User: The target is the UPF0225 protein from Paraferrimonas.

Target sequence: MSSACYCNSQLAYQDCCQPKHRDPATADTPEALMRSRFSAFCRRDSEYLIATHKHLQVPSAEELQQVFEHTQWLGLEIVSSAQDSDSTGWVEFKAWFKDSDSGKVDAIWEVSQFVRHNQQWYYTQGQQRKVNLPSRNEPCVCFSGKKFKKCCGA

Starting binder: NKEEKIVKKLLFIAVYKFNEAKRIVERIDKKGKLPMEIRALFKVHKRMLERIIRKAKKGGDPKEIIKQAKKFLKFLKKFLKLIIKQLRQ

Structure prediction before any mutation:
Amino acid sequence: MSSACYCNSQLAYQDCCQPKHRDPATADTPEALMRSRFSAFCRRDSEYLIATHKHLQVPSAEELQQVFEHTQWLGLEIVSSAQDSDSTGWVEFKAWFKDSDSGKVDAIWEVSQFVRHNQQWYYTQGQQRKVNLPSRNEPCVCFSGKKFKKCCGA
Amino acid sequence: NKEEKIVKKLLFIAVYKFNEAKRIVERIDKKGKLPMEIRALFKVHKRMLERIIRKAKKGGDPKEIIKQAKKFLKFLKKFLKLIIKQLRQ
């Protein structure tokens, strides 16, 4: 309960994403929603993911379970974000993960689109960017304080 | 032997069907309509197939490889239905 939030905001979960998981309307920006959705992936919360999207085909609970079982999420990196209007915005992020079986590190690097409807933000779609791994001597993407080569990149 | 021939046939089908899924995912992505959930699931399928192929190349037990390939193909068929719906939306 007192541990750092999954989304690497450096806040405790209870002060960051937990309020959004209790009420998604408390995510008052696209970035706040994106952080809360990444944390939901980490917490295996398929209901939150289903409740916070619009205009998408969403994998079944069984299919999302496959993602949860085979993906070890390492951390979220927000590259940039903006709110284009009262009702539209976007977030560019890298969702870092490790394949649970092989231990190889990869990321989902995406520019995601968000819409606001009835004072709540929803994820709608995204477009992928090409992923590059962190440099070996950079801080690890999991925020352990270790170099990548001595932590998730070992 | 007979089991090794079955492995080769199943892996050929698995790669063929996976490449079909890859082409569809790429089309959705070019339209900017590929959600993170589907992107993550696609990466799971890719890693599952790569693992099965590696086991076959290393001379792994053909009966286990057949079991894994059949399971992969069932999972991939469900995924193909999902992404075809997303493409049409």

Model: All structures and outcomes here are computed predictions, untested by experiment.

User: Is the binder edit Gln89Tyr likely to strengthen binding?

Model: No, it is predicted to be neutral, so the starting binder remains the parent. Gln89, at the binder's tip, only grazes the target's His55, Leu56 and Gln57. Tyrosine rests against Leu56, apparently to little benefit.

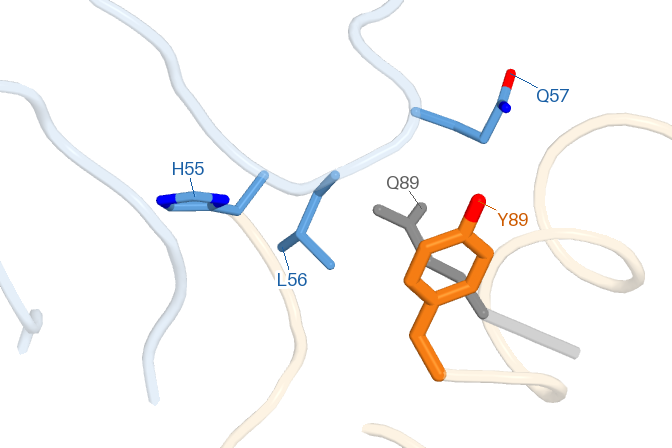
Gln89Tyr near target His55, Leu56 and Gln57, with the old side chain gray, the new one orange and target residues blue. These views use one predicted model apiece and draw its polar contacts as dashes; only those that persist from model to model count as bonds in the text.

User: What would you expect from Gln89Glu?

Model: Expect roughly unchanged binding. Glutamate lies against target Leu56 and Gln57. With both an aromatic ring and an acid tolerated, this position seems to matter little.

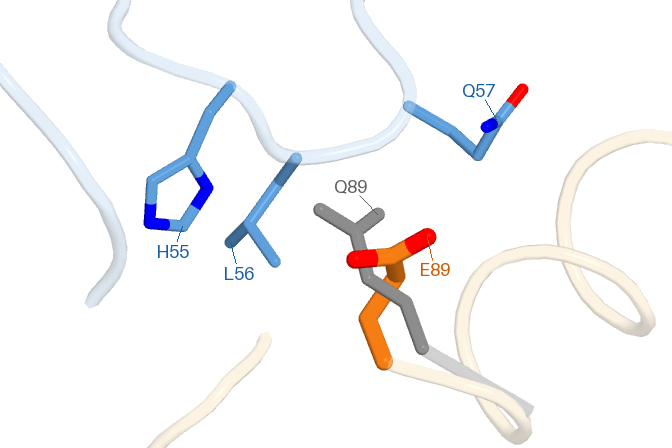
Gln89Glu near target His55, Leu56 and Gln57.

User: Does Leu41Phe make the binder stickier?

Model: No, it is predicted to be far less sticky. Leu41, in the binder's second helix, sits against target Glu63 and Val67. Phenylalanine also reaches Pro59 and Gln66, but binder Arg47 loses its hydrogen bonds to target His70 and Thr71. The larger ring may disturb how the helix sits.

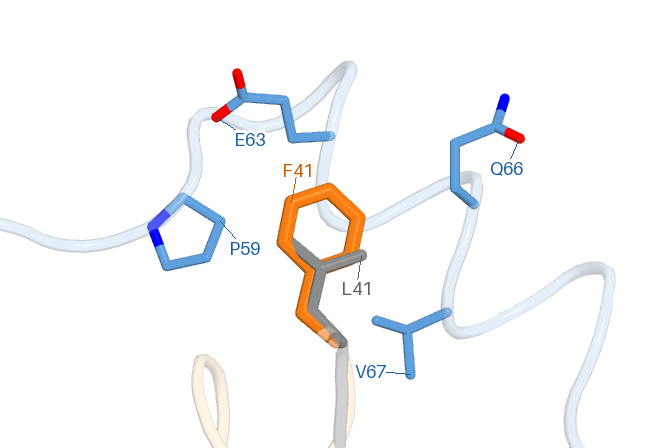
Leu41Phe among target Pro59, Glu63, Gln66 and Val67.

User: Is Leu34Lys likely to strengthen binding?

Model: No, it is predicted to weaken it greatly. Leu34, in the loop before the second helix, forms a backbone hydrogen bond with target Gly126. With lysine, no reliable binding arrangement emerges. Lysine could make the same backbone bond, so the contacts leave this unexplained.

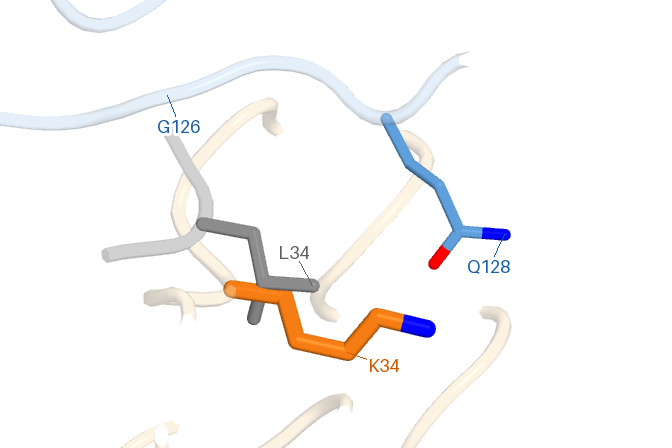
Leu34Lys near target Gly126 and Gln128.

User: What would you expect from Met36Asp?

Model: Expect much weaker binding. Met36, early in the second helix, nestles among the target's Met34, Phe41, Trp73, Phe93, Ile108 and Tyr123. Aspartate leaves the binder's placement uncertain, probably because burying a charge in this greasy pocket is costly.

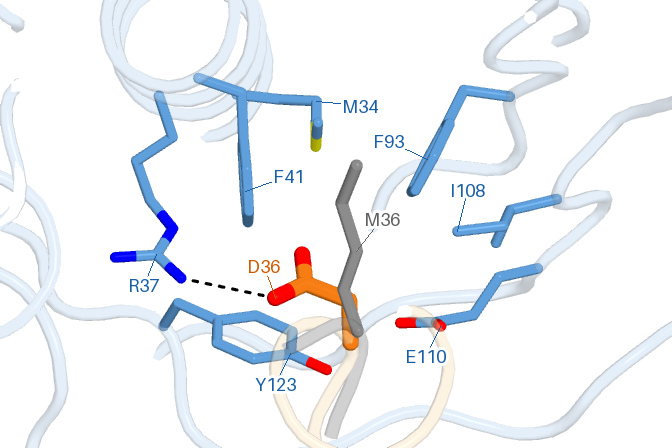
Met36Asp among target Met34, Phe41, Phe93, Ile108 and Tyr123.

User: Does Lys33Met/Val44Tyr make the binder stickier?

Model: No, less sticky in the prediction. Loop position 33 only brushes target Gln125 and Gly126 with either residue. In the second helix, Val44 touches target Val67 and His70; tyrosine keeps His70 but trades Val67 for a hydrogen bond to Gln66. Losing that nonpolar fit may hurt, though neither edit is tried alone.

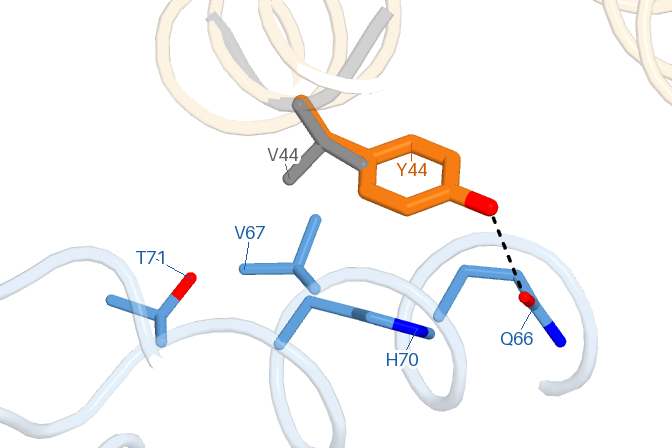
Val44Tyr near target Gln66, Val67 and His70.

User: Is Met36Arg/Phe75Gly likely to strengthen binding?

Model: No, it is predicted to weaken it sharply, with no dependable placement on the target. Arginine, like aspartate, would bring charge into the nonpolar pocket. Glycine removes the ring resting on target Gln66 and may loosen the binder's third helix. Either could contribute.

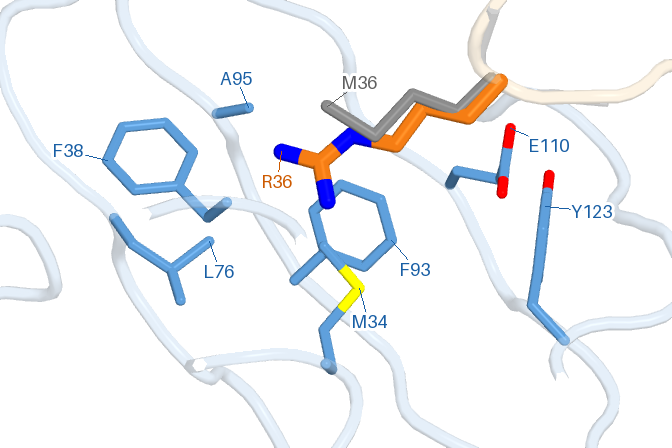
Met36Arg, laid onto the earlier design's pose, near target Met34, Phe38, Phe93 and Tyr123.

User: What would you expect from Gln86Val?

Model: Expect stronger binding, and this candidate becomes the parent. Gln86, late in the third helix, hydrogen-bonds to the backbone of target Gln57. Valine gives up that bond and packs against His55 and Gln57. A compact nonpolar side chain may settle more easily against this target loop.

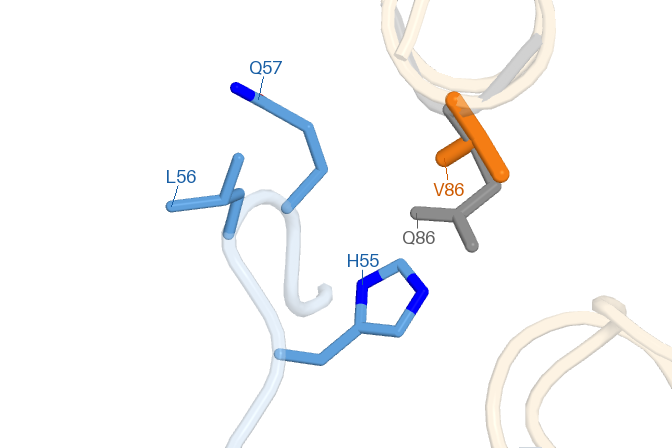
Gln86Val beside target His55, Leu56 and Gln57.

User: Does Pro35Ser make the binder stickier?

Model: No, it is predicted to be about equally sticky, so the parent stays. This loop proline touches target His53, His55 and Gln125, whereas serine touches Tyr123. Nearby backbone hydrogen bonds are both gained and lost, perhaps cancelling out.

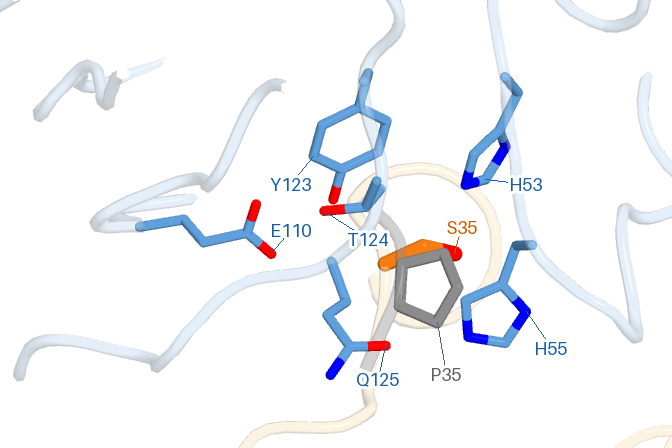
Pro35Ser near target His53, His55, Tyr123 and Gln125.

User: Is Met48Arg likely to strengthen binding?

Model: No, it is probably neutral in the model. Met48, in the second helix, has no consistent target partner. Arginine hydrogen-bonds to target His70 and forms a salt bridge with Asp99. However, the binder shifts and its Asp29 loses hold of target Gln127 and Gln128, which may offset the gain.

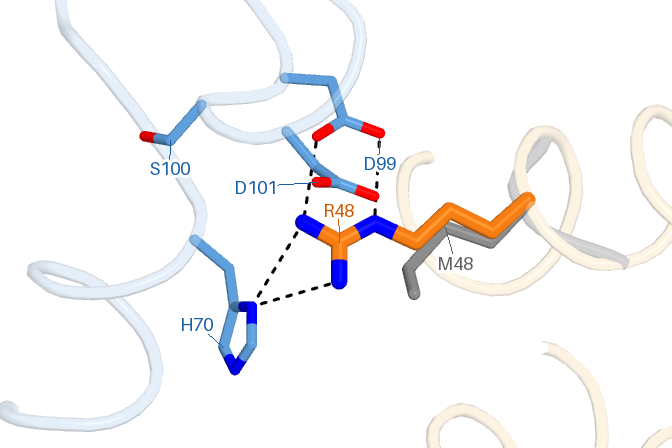
Met48Arg near target His70 and Asp99, with the old binder laid onto the new pose.

User: What would you expect from Arg39Glu?

Model: Expect stronger binding, making this the new parent. Arg39, in the second helix, forms a salt bridge with target Glu110 and a hydrogen bond with Gln128. Glutamate loses both but still lies against Ile108 and Gln128, while binder Lys33 gains a backbone bond to target Gly126. The shorter side chain may let the neighboring loop settle, though the contacts do not clearly explain the gain.

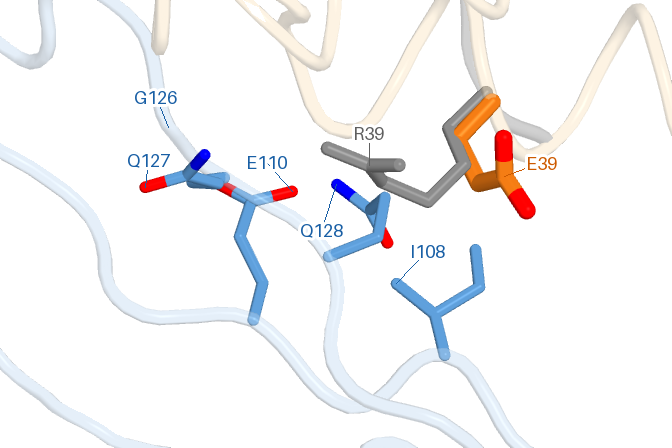
Arg39Glu near target Ile108, Glu110 and Gln128.

User: Does Leu82Glu make the binder stickier?

Model: No, about equally sticky by prediction, and it is not kept. Leu82, in the third helix, leans on target Pro59. Glutamate loses that contact and approaches the similarly charged Glu63. The contacts do not show why this is tolerated.

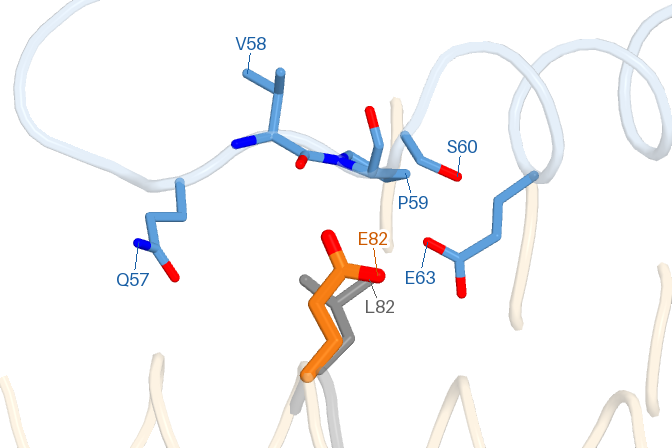
Leu82Glu near target Pro59 and Glu63.

User: Is Val86Ala likely to strengthen binding?

Model: No, it is predicted to be neutral, so valine stays. Both residues touch target Gln57, suggesting that a small nonpolar group is enough here.

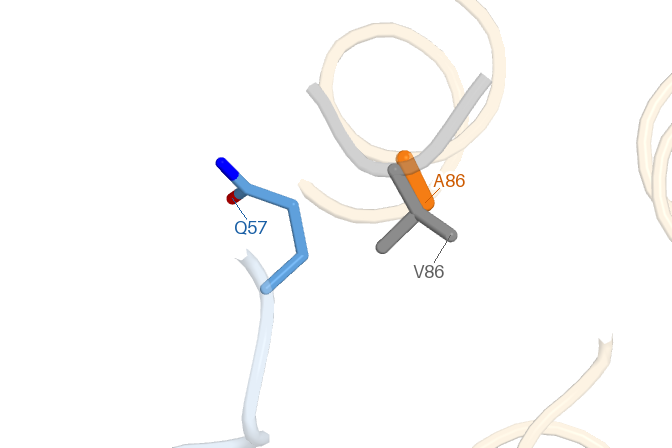
Val86Ala beside target Gln57.

User: What would you expect from Leu34Asp/Glu37Asp?

Model: Expect roughly unchanged binding, and the parent stays. Asp34 retains the backbone bond to target Gly126 and adds one to Gln128. In the second helix, Asp37 preserves glutamate's salt bridge with target Arg37 but loses the Leu64 contact and the hydrogen bond to His53. Position 34 apparently need not be hydrophobic, so lysine's charge or length may explain its earlier result.

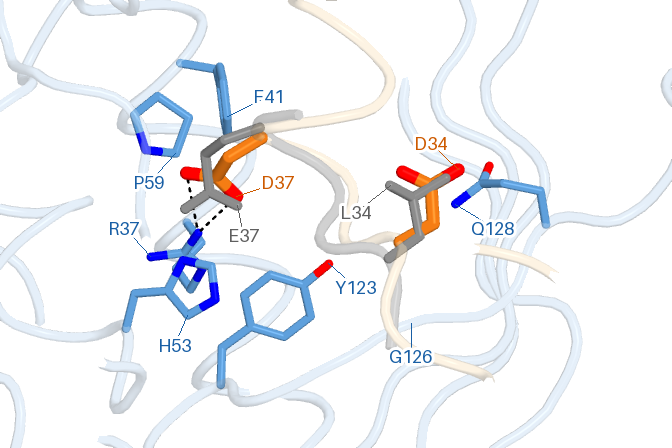
Leu34Asp/Glu37Asp near target Arg37, His53, Gly126 and Gln128.

User: Does Lys85Phe make the binder stickier?

Model: No, it is predicted to be about as sticky, and is not kept. Near the end of the third helix, both side chains rest on target Gln57, so the ring seems to add little.

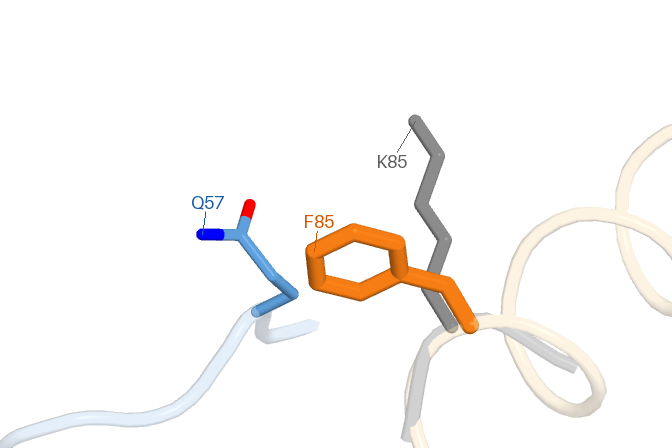
Lys85Phe beside target Gln57.

User: Is Glu37Asp/Phe75Asp likely to strengthen binding?

Model: Yes, the prediction is stronger binding, and this candidate becomes the parent. Asp37 again keeps the salt bridge with target Arg37. Asp75 hydrogen-bonds to target Gln66, which phenylalanine merely lay against. A polar partner may suit that amide better, but neither edit is tried alone, so the credit belongs to the pair.

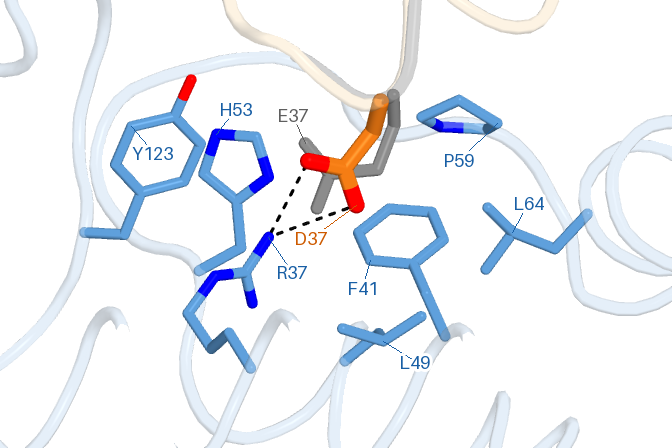
Glu37Asp near target Arg37, Phe41, His53 and Pro59.

User: What would you expect from Lys43Trp?

Model: Expect weaker binding, so the parent stays. Lys43, midway along the second helix, lies across target Phe97 and Ile108 and forms a salt bridge with Asp106. Tryptophan keeps only Phe97. Lysine probably fits because its carbon chain covers the nonpolar patch while its tip reaches the acid.

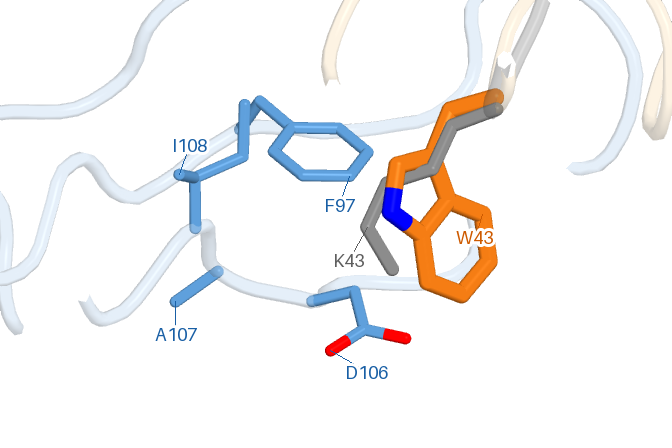
Lys43Trp near target Phe97, Asp106 and Ile108.

User: Which design is best overall, and what does this target want?

Model: The best carries Glu37Asp/Arg39Glu/Phe75Asp/Gln86Val. It is predicted to bind far better than the starting binder, with a confidently modelled interface.

Final binder: NKEEKIVKKLLFIAVYKFNEAKRIVERIDKKGKLPMDIEALFKVHKRMLERIIRKAKKGGDPKEIIKQAKKFLKDLKKFLKLIIKVLRQ

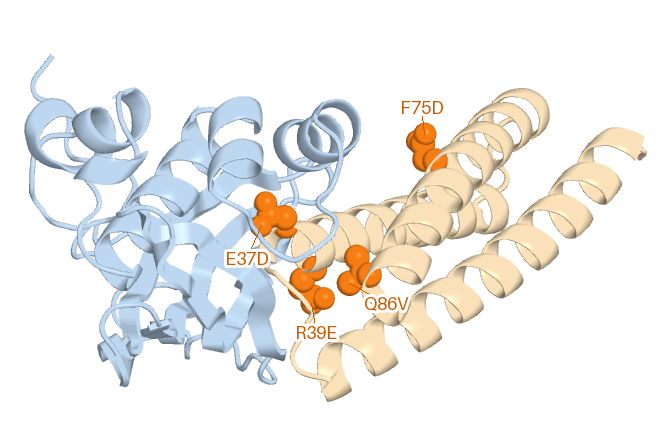
The final complex, with the target pale blue, the binder pale orange and side chains that differ from the start shown as orange spheres.

The predictions favor an interface carried by the binder's second helix and the loop before it. Keep Met36 in the target's aromatic pocket, modest nonpolar side chains at 41 and 44 against target Val67, and backbone bonds from 33 and 34 to target Gly126. Around that core, keep an acid at 37 for target Arg37, Lys43 for target Asp106, and Arg47 reaching target His70, Thr71 and Asp99.

They also favor glutamate over arginine at 39, a small nonpolar residue at 86, and Asp75 together with Asp37. Binder positions 35, 48, 82, 85 and 89 tolerate the replacements tried.

They argue against charge at 36, lysine at 34, and bulky rings at 41, 43 and possibly 44. Extra contacts alone do not ensure stronger predicted binding, especially when the binder loses others to make them.